# A nanobody against a WD40 repeat protein, step by step

Target, a WD40 repeat domain-containing protein from an unclassified Leptolyngbyaceae organism: MGEPGGHKDVVSAVTFSSDGQQLASASWDKSVKLWNAATGQLLQTFQGHGDRVTTVTFIDEQAIASASLDNTVKIWNAQTGQSLQNIAAHSDWVLSVTAQPSAQTLVSSSSDATIKVWR

Starting nanobody: QVQLVESVGGLVQPGDSLRLSCAASGPTDNILGMAWFRQVPGKEREFVSHIDRAGRIKYADSVEGRFTISRDSAKRTVYLQMNTLAPEDTAAYYCAAVLLNIGPDGGPGLSVSWGQGTLVTVSS

Computed backbone of the complex, before any changes:
């Protein structure tokens, strides 16, 4: 077990929560992490992707979505770290995921040459 | 330590445009993304826009279509073009940079550097 806190490989993406109090990070270490933006304290680690995580976004203050080279998008409970949903989204690497909270939708893009909309 | 300097804001009329800039100085190689936030006195700071190192962009719903974030080719300066300004856009605007460094708990982590803020006033 080693170091508390840090990612063990490239940090591929970071994003803020809507109130700016939290950061989410995606990494090639296959994890997503949640941080206190003011202090830098690690709040949560989300494990479960089978390959590099490419992007991360907040759906709202309670949920985070992540995209991975394992061809999936995963939804996580930001407070508990619990996996909420695994979406077998694409037939190849998922390169990005974004959220439109007002429309309650996610949009994913992939090396399979498609963009998909998820509600 | 990364330091952020915002441009001077201003007093404008409804419907006007204003462009803010934020220049990062110091050890900027560890910046993973830059963002704009705003705060009305007595209210919580709210997210406006973010651009990450790869060029991925996000906007708050309240500004999408009116505001545009961009950056220079050196990735040390971020801009916020604010079009069609309305009185509800009146706020202190803050620049932020996400840094990869050692956190206060002693482990590797992420932190945020904030600018001092600049006031934008849209008269009513």
């Amino acid at each position: 077990m080693g170091e508390p806190g840090g990612h063990k490989d490239v940090v591929s993406a970071v994003t803020f929560s809507s109130d700016g109090q939290q950061l989410a990070s995606a990494s090639w270490d296959k994890s997503v992490k949640l941080w206190n933006a003011a202090t830098g304290q690690l709040l949560q680690t989300f494990q479960g992707h089978g390959d590099r995580v490419t992007t991360v976004t907040f759906i709202d203050e309670q949920a985070i979505a992540s995209a991975s080279l394992d061809n999936t998008v995963k939804i996580w409970n930001a407070q508990t770290g619990q996996s909420l949903q695994n979406i077998a989204a694409h037939s190849d690497w998922v390169l990005s995921v974004t959220a439109q909270p007002s429309a309650q939708t996610l949009v994913s893009s992939s090396s399979d040459a498609t963009i998909k909309v998820w509600r | 330590q990364v330091q952020l300097v915002e441009s001077v804001g201003g007093l404008v009329q409804p419907g006007d445009s204003l462009r803010l800039s934020c220049a990062a100085s110091g050890p900027t190689d560890n910046i993973l993304g830059m963002a704009w936030f705003r705060q009305v006195p007595g209210k919580e700071r709210e997210f406006v826009s973010h651009i990450d190192r790869a060029g991925r962009i996000k906007y708050a719903d309240s500004v999408e279509g009116r505001f545009t974030i961009s950056r220079d080719s050196a990735k040390r300066t971020v801009y916020l073009q604010m079009n069609t300004l309305a009185p509800e856009d009146t706020a202190a605007y803050y620049c932020a940079a996400v840094l990869l460094n050692i956190g206060p708990d002693g482990g590797p982590g992420l932190s945020v550097s904030w600018g001092q803020g600049t006031l934008v006033t849209v008269s009513s």

Numbering runs sequentially along each chain, not by an antibody scheme. All structures and outcomes here come from computation, and no affinity has been measured.

The site combines the target's strand residues Val14, Phe16, Leu23, Trp35 and Thr55 with nearby loops. At the start, binder Ala35, Phe37, Phe47, Val98 and Val112 surround target Phe16, binder Leu32 and His50 meet target Val14, and binder Leu110 rests on target Trp35.

Every substitution is in the binder, and each step is compared with the parent sequence, the best design so far.

## Step 1

Q: With p.Gly107Trp + p.Pro108His, would the binder be predicted to hold the target more firmly?

A: Yes, more firmly, and both substitutions enter the parent sequence. In CDR3, Gly107 has no lasting contact and Pro108 meets only target Gly6. Trp107 spreads over target Pro4, Gly6, His7 and Lys8, while His108 lies against target His7 and Asp9 and hydrogen-bonds to their backbones. Replacing proline frees a backbone NH, which may help, but this step cannot divide the credit.

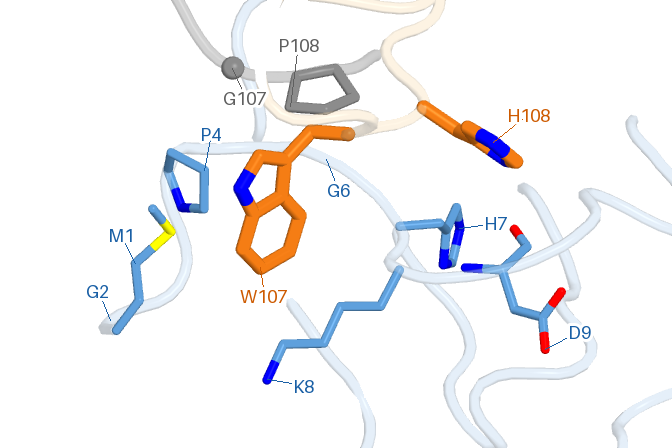
Substitutions p.Gly107Trp + p.Pro108His, with old side chains gray, new ones orange, and target residues including Pro4, His7 and Asp9 blue. Only one of the repeated predictions is pictured each time, with dashes for its possible hydrogen bonds; the description keeps to bonds found in a majority of the models.

## Step 2

Q: By the best estimate, does p.Gly109Trp strengthen, weaken or preserve binding?

A: It preserves binding, by this estimate, so the parent sequence stands. Gly109 in CDR3 only grazes target Trp35, whereas tryptophan covers both that residue and the target's Gly2 to Gly6 stretch. That glycine-rich end may be too mobile to reward extra contact.

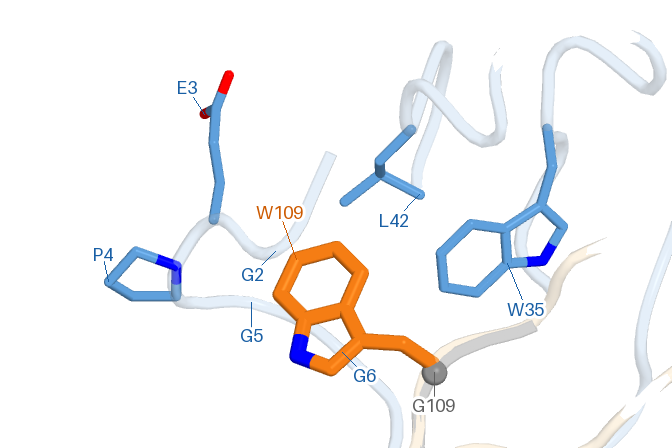
Substitution p.Gly109Trp with target Gly2 to Gly6 and Trp35.

## Step 3

Q: Is predicted binding lost with p.Asp105Gly + p.Trp107Pro?

A: No, it is preserved, and the parent sequence is unchanged. CDR3 position 105 has no regular contact either way. Pro107 keeps only target Gly6, and binder His108 loses its packing against target His7 and Asp9 and its bond to Asp9. These contacts appear dispensable, unless Gly105 compensates.

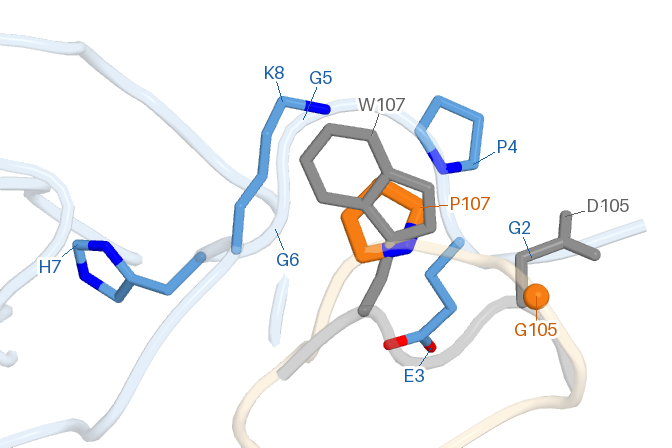
Substitutions p.Asp105Gly + p.Trp107Pro with target Gly2 to Lys8.

## Step 4

Q: Would p.Leu100Trp give a firmer predicted hold?

A: No, a less firm one, so Leu100 stays. This CDR3 leucine brushes target Val11, while tryptophan finds no stable contact. Binder His108 gains a hydrogen bond to the target's His7 backbone, to no net benefit. The large ring may fit the loop poorly, though the contacts say little.

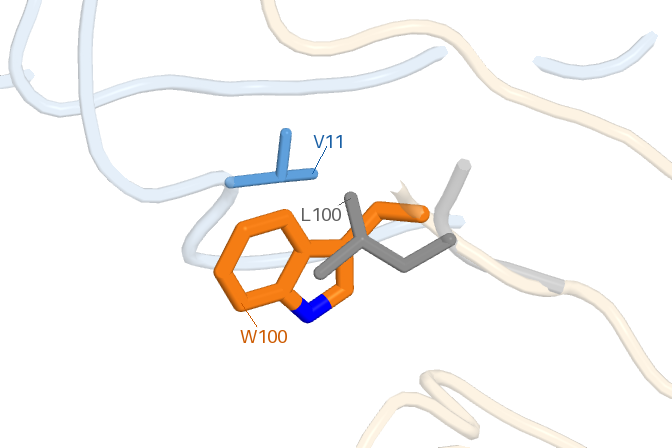
Substitution p.Leu100Trp with target Val11.

## Step 5

Q: Is p.Val98Asn + p.Gly106Ser estimated to strengthen, weaken or preserve binding?

A: The estimate is weaker binding, and both are dropped. Val98 in CDR3 sits against target Val14, Phe16 and Leu23, and asparagine loses Leu23. Ser106, like the glycine, only skims the target's His7 loop, while binder Trp107 adds target Gly5. A polar amide in a hydrophobic patch is the likelier cost, but it is not tested alone.

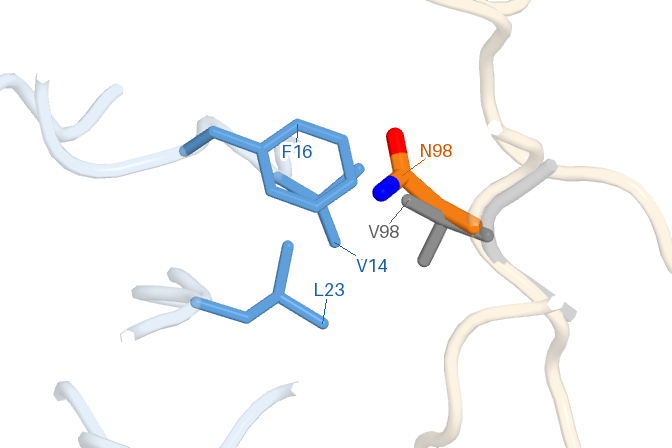
Substitution p.Val98Asn with target Val14, Phe16 and Leu23.

## Step 6

Q: Does the model lose binding with p.Ala96Gly?

A: No, predicted binding holds level, and Ala96 is retained. Neither residue at this position, at the base of CDR3, keeps contact with the target, so the methyl group seems to matter little to the interface.

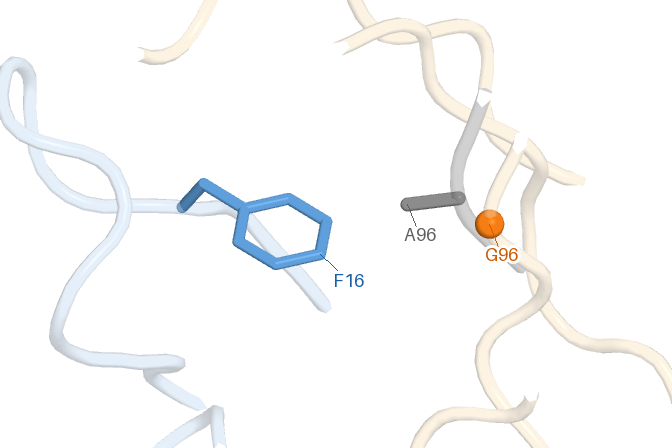
Substitution p.Ala96Gly with target Phe16.

## Step 7

Q: Would a binder carrying p.Arg56Ser + p.Val112Trp be expected to hold on more firmly?

A: No, far less firmly in the prediction, and neither is kept. In the parent sequence, CDR2 Arg56 bonds to the backbone of target Ser12 and leans on Thr55, while CDR3 Val112 meets target Phe16 and Ala37. The variant cannot be placed reliably. Serine may be too short, tryptophan too bulky, or both.

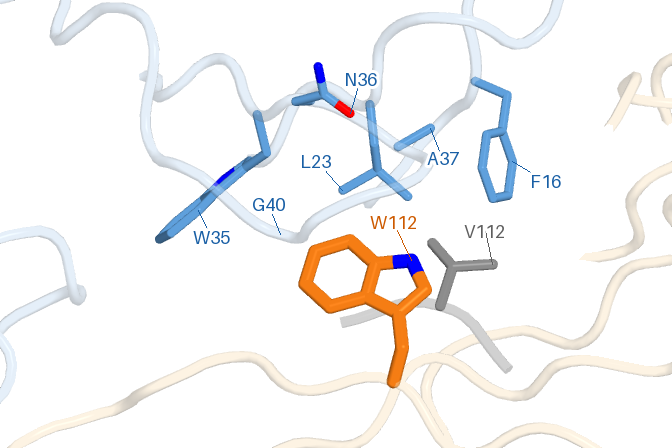
Substitution p.Val112Trp with target Phe16, Leu23, Trp35 and Ala37.

## Step 8

Q: What is the estimate for p.Leu32Met: stronger, weaker or preserved binding?

A: Preserved, by this estimate, so Leu32 remains. Both CDR1 side chains contact target Val11 and Val14, and binder Leu110 now also reaches Val14. A flexible hydrophobic residue of similar size apparently does the same job.

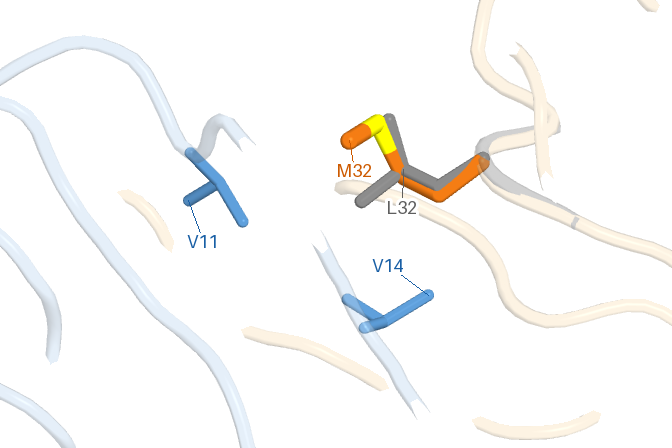
Substitution p.Leu32Met with target Val11 and Val14.

## Step 9

Q: Is computed binding lost with p.His108Leu?

A: No, it is gained, and Leu108 joins the parent sequence. Leucine keeps the backbone-to-backbone hydrogen bond with target His7 and still lies against His7 and Asp9, but gives up the bond to Asp9's backbone. That bond is evidently unnecessary, although the contacts do not explain the gain.

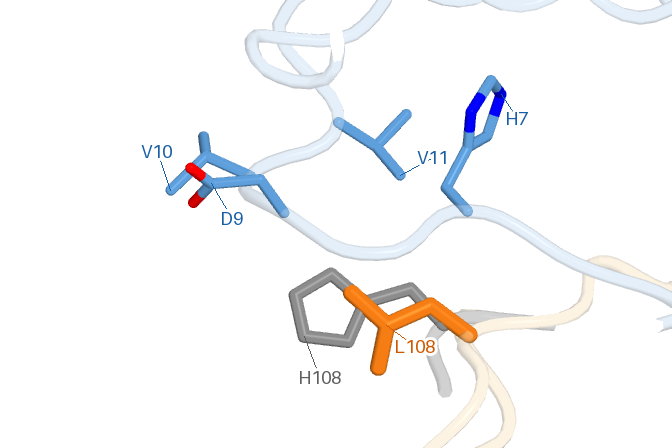
Substitution p.His108Leu with target His7, Asp9, Val10 and Val11.

## Step 10

Q: Would p.Trp107Gln tighten the predicted grip?

A: No, it is about as firm as before, and Trp107 stays. Glutamine gives up target Pro4 and His7, keeps Gly6 and Lys8, and hydrogen-bonds to the Gly6 backbone. Together with step 3, this suggests that the position does not need an aromatic ring.

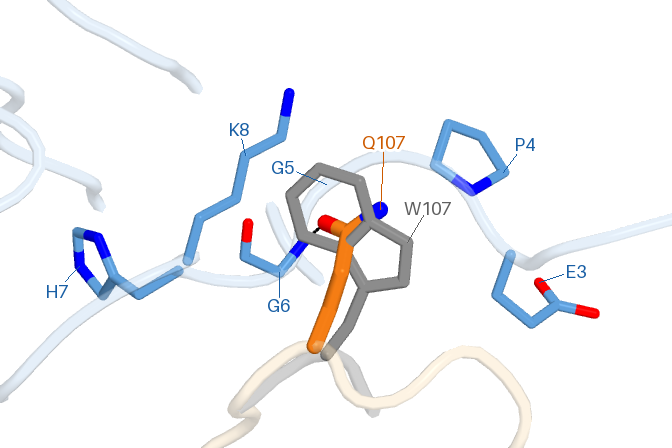
Substitution p.Trp107Gln with target Glu3 to Lys8.

## Step 11

Q: By estimate, does p.Leu100Val + p.Leu110Pro strengthen, weaken or preserve binding?

A: It greatly weakens predicted binding, and both are discarded. The shorter Val100 loses target Val11. Pro110 still meets target Leu23 and Trp35, as leucine does, but it restricts the CDR3 backbone and removes an NH. Either substitution could be responsible.

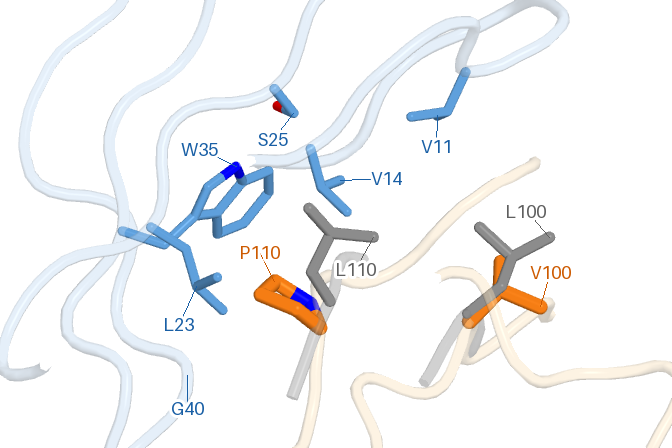
Substitutions p.Leu100Val + p.Leu110Pro with target Val11, Leu23 and Trp35.

## Step 12

Q: Is binding expected to be lost with p.Leu110Gly?

A: Yes, predicted binding declines steeply, so Leu110 is kept. Leucine lies against target Leu23 and Trp35, and with glycine the model finds no trustworthy arrangement of the complex. Removing the side chain probably uncovers this hydrophobic surface and loosens CDR3.

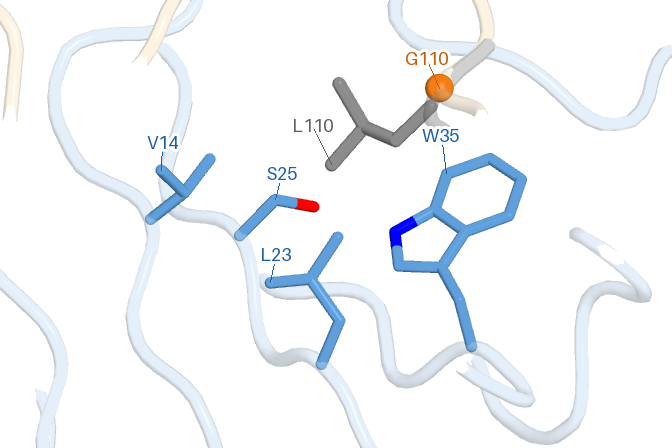
Substitution p.Leu110Gly with target Val14, Leu23 and Trp35.

## Step 13

Q: With p.Val112Leu, would the modelled binder hold on more firmly?

A: Yes, more firmly, and Leu112 is carried forward. In this parent sequence Val112 contacts only target Ala37, whereas leucine also reaches Phe16. Binder Leu110 loses target Leu23, yet the extra carbon plausibly fills space beside the phenyl ring well enough to outweigh that.

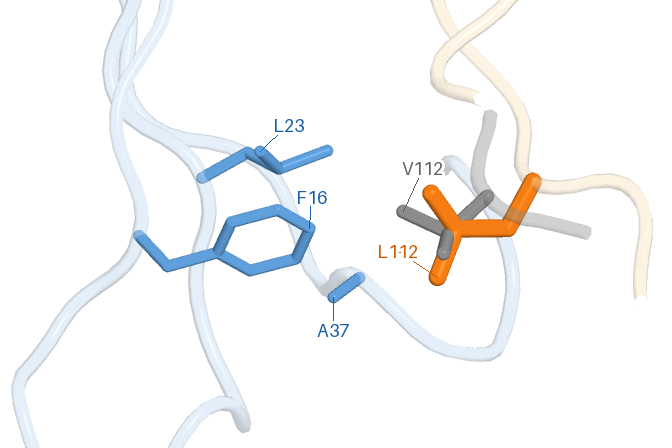
Substitution p.Val112Leu with target Phe16, Leu23 and Ala37.

## Step 14

Q: Does the estimate have p.Asp52Asn strengthening, weakening or preserving binding?

A: Weakening it severely, by this estimate, so Asp52 stays. This CDR2 aspartate has only glancing contact with target Ala13 and Val14. Asparagine gains a hydrogen bond to the Val14 backbone, but binder Arg56 loses both target Ser12 and Thr55. The negative charge may be what holds that arginine in position.

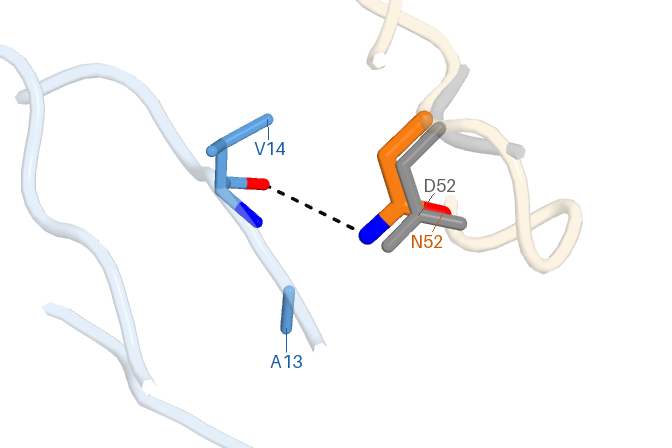
Substitution p.Asp52Asn with target Ala13 and Val14.

## Step 15

Q: Does predicted binding fall with p.Leu108Gln?

A: No, it is preserved, and Leu108 remains. Glutamine keeps the backbone pairing with target His7 and trades packing against Asp9 for a bond to its backbone. Binder Asp105 gains a bond to target Lys8, while binder Leu100 loses target Val11. Since a polar residue does as well, hydrophobicity alone is unlikely to explain step 9.

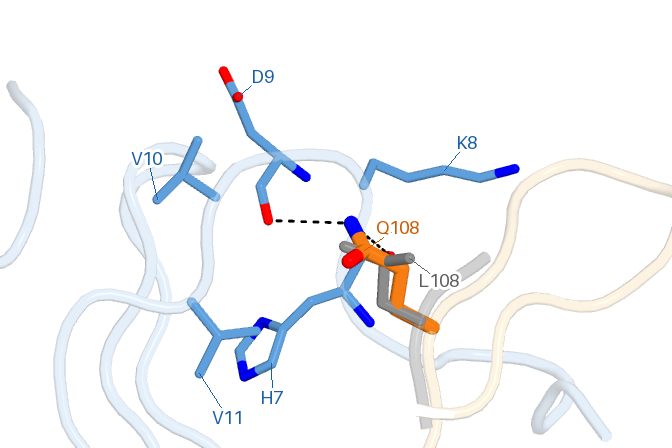
Substitution p.Leu108Gln with target His7 to Val11.

## Step 16

Q: Would p.Leu32Phe + p.Leu110Val make the predicted hold firmer?

A: No, less firm, and neither is adopted. Phe32 adds target Ser12 and Ala13, Val110 keeps target Trp35, and binder Leu108 gains target Val11. However, binder His50, Arg56 and Val98 lose target Val14, Thr55 and Leu23, respectively. The ring may push the surfaces apart, or valine may fill its place poorly.

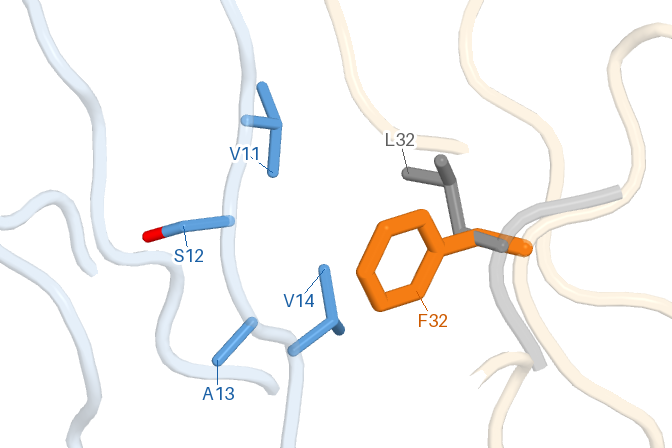
Substitution p.Leu32Phe with target Val11 to Val14.

## Step 17

Q: Is p.Ala35Leu + p.Leu110Met estimated to strengthen, weaken or preserve binding?

A: It weakens binding sharply, by this estimate, and the parent sequence stands. CDR1 Ala35 normally touches target Phe16, and Leu110 touches target Trp35, but the variant yields no dependable complex. Leucine could crowd Phe16 where only a methyl group fits, though methionine may share the blame.

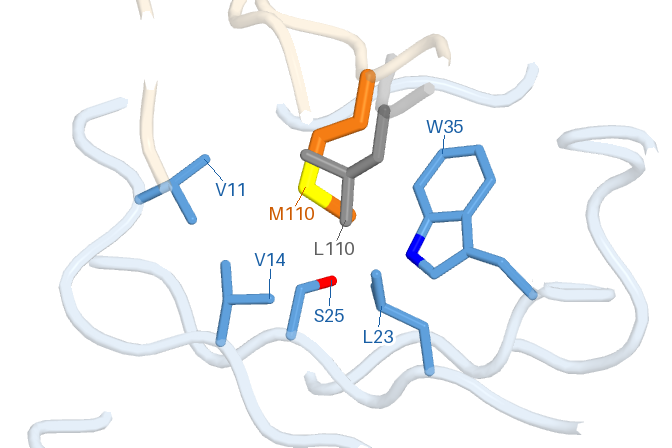
Substitution p.Leu110Met with target Val11, Val14, Leu23 and Trp35.

## The resulting design

The best design overall: QVQLVESVGGLVQPGDSLRLSCAASGPTDNILGMAWFRQVPGKEREFVSHIDRAGRIKYADSVEGRFTISRDSAKRTVYLQMNTLAPEDTAAYYCAAVLLNIGPDGWLGLSLSWGQGTLVTVSS

It differs from the start by p.Gly107Trp + p.Pro108Leu + p.Val112Leu. Its predicted binding is far better, and its interface is modelled with confidence.

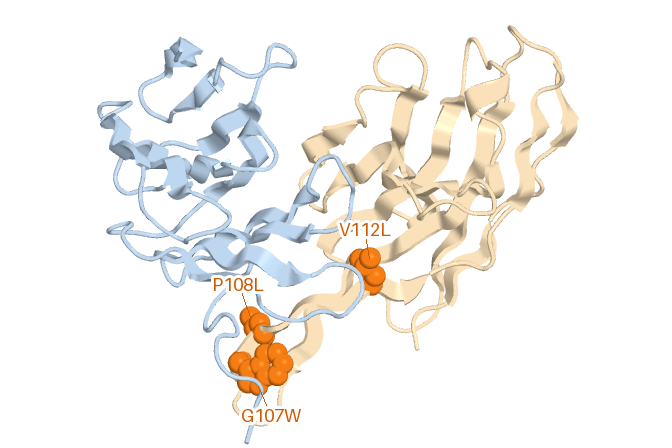
The whole final complex, with the target pale blue, the binder pale orange and the side chains that differ from the start as orange spheres.

## What this target wants

The predictions favor close hydrophobic cover of target Val14, Phe16, Leu23 and Trp35. Binder Ala35, Phe37, Phe47, His50, Val98 and Leu112 enclose Phe16, with leucine preferred to valine at 112. Leucine is favored at binder positions 100 and 110, and leucine or methionine at 32.

They also favor keeping binder Asp52 with Arg56, which bonds to target Ser12. Along the target's His7 loop, binder position 108 pairs through its backbone and does well as leucine or glutamine, while 107 and 109 tolerate varied side chains.

The clearest substitutions to avoid in these predictions are Gly110, Asn52 and Trp100. Asn98, Ser56, Trp112, Phe32, Leu35, Val100 and the other replacements at 110 are suspect, but appear only in pairs. Added contacts alone do not ensure better predicted binding.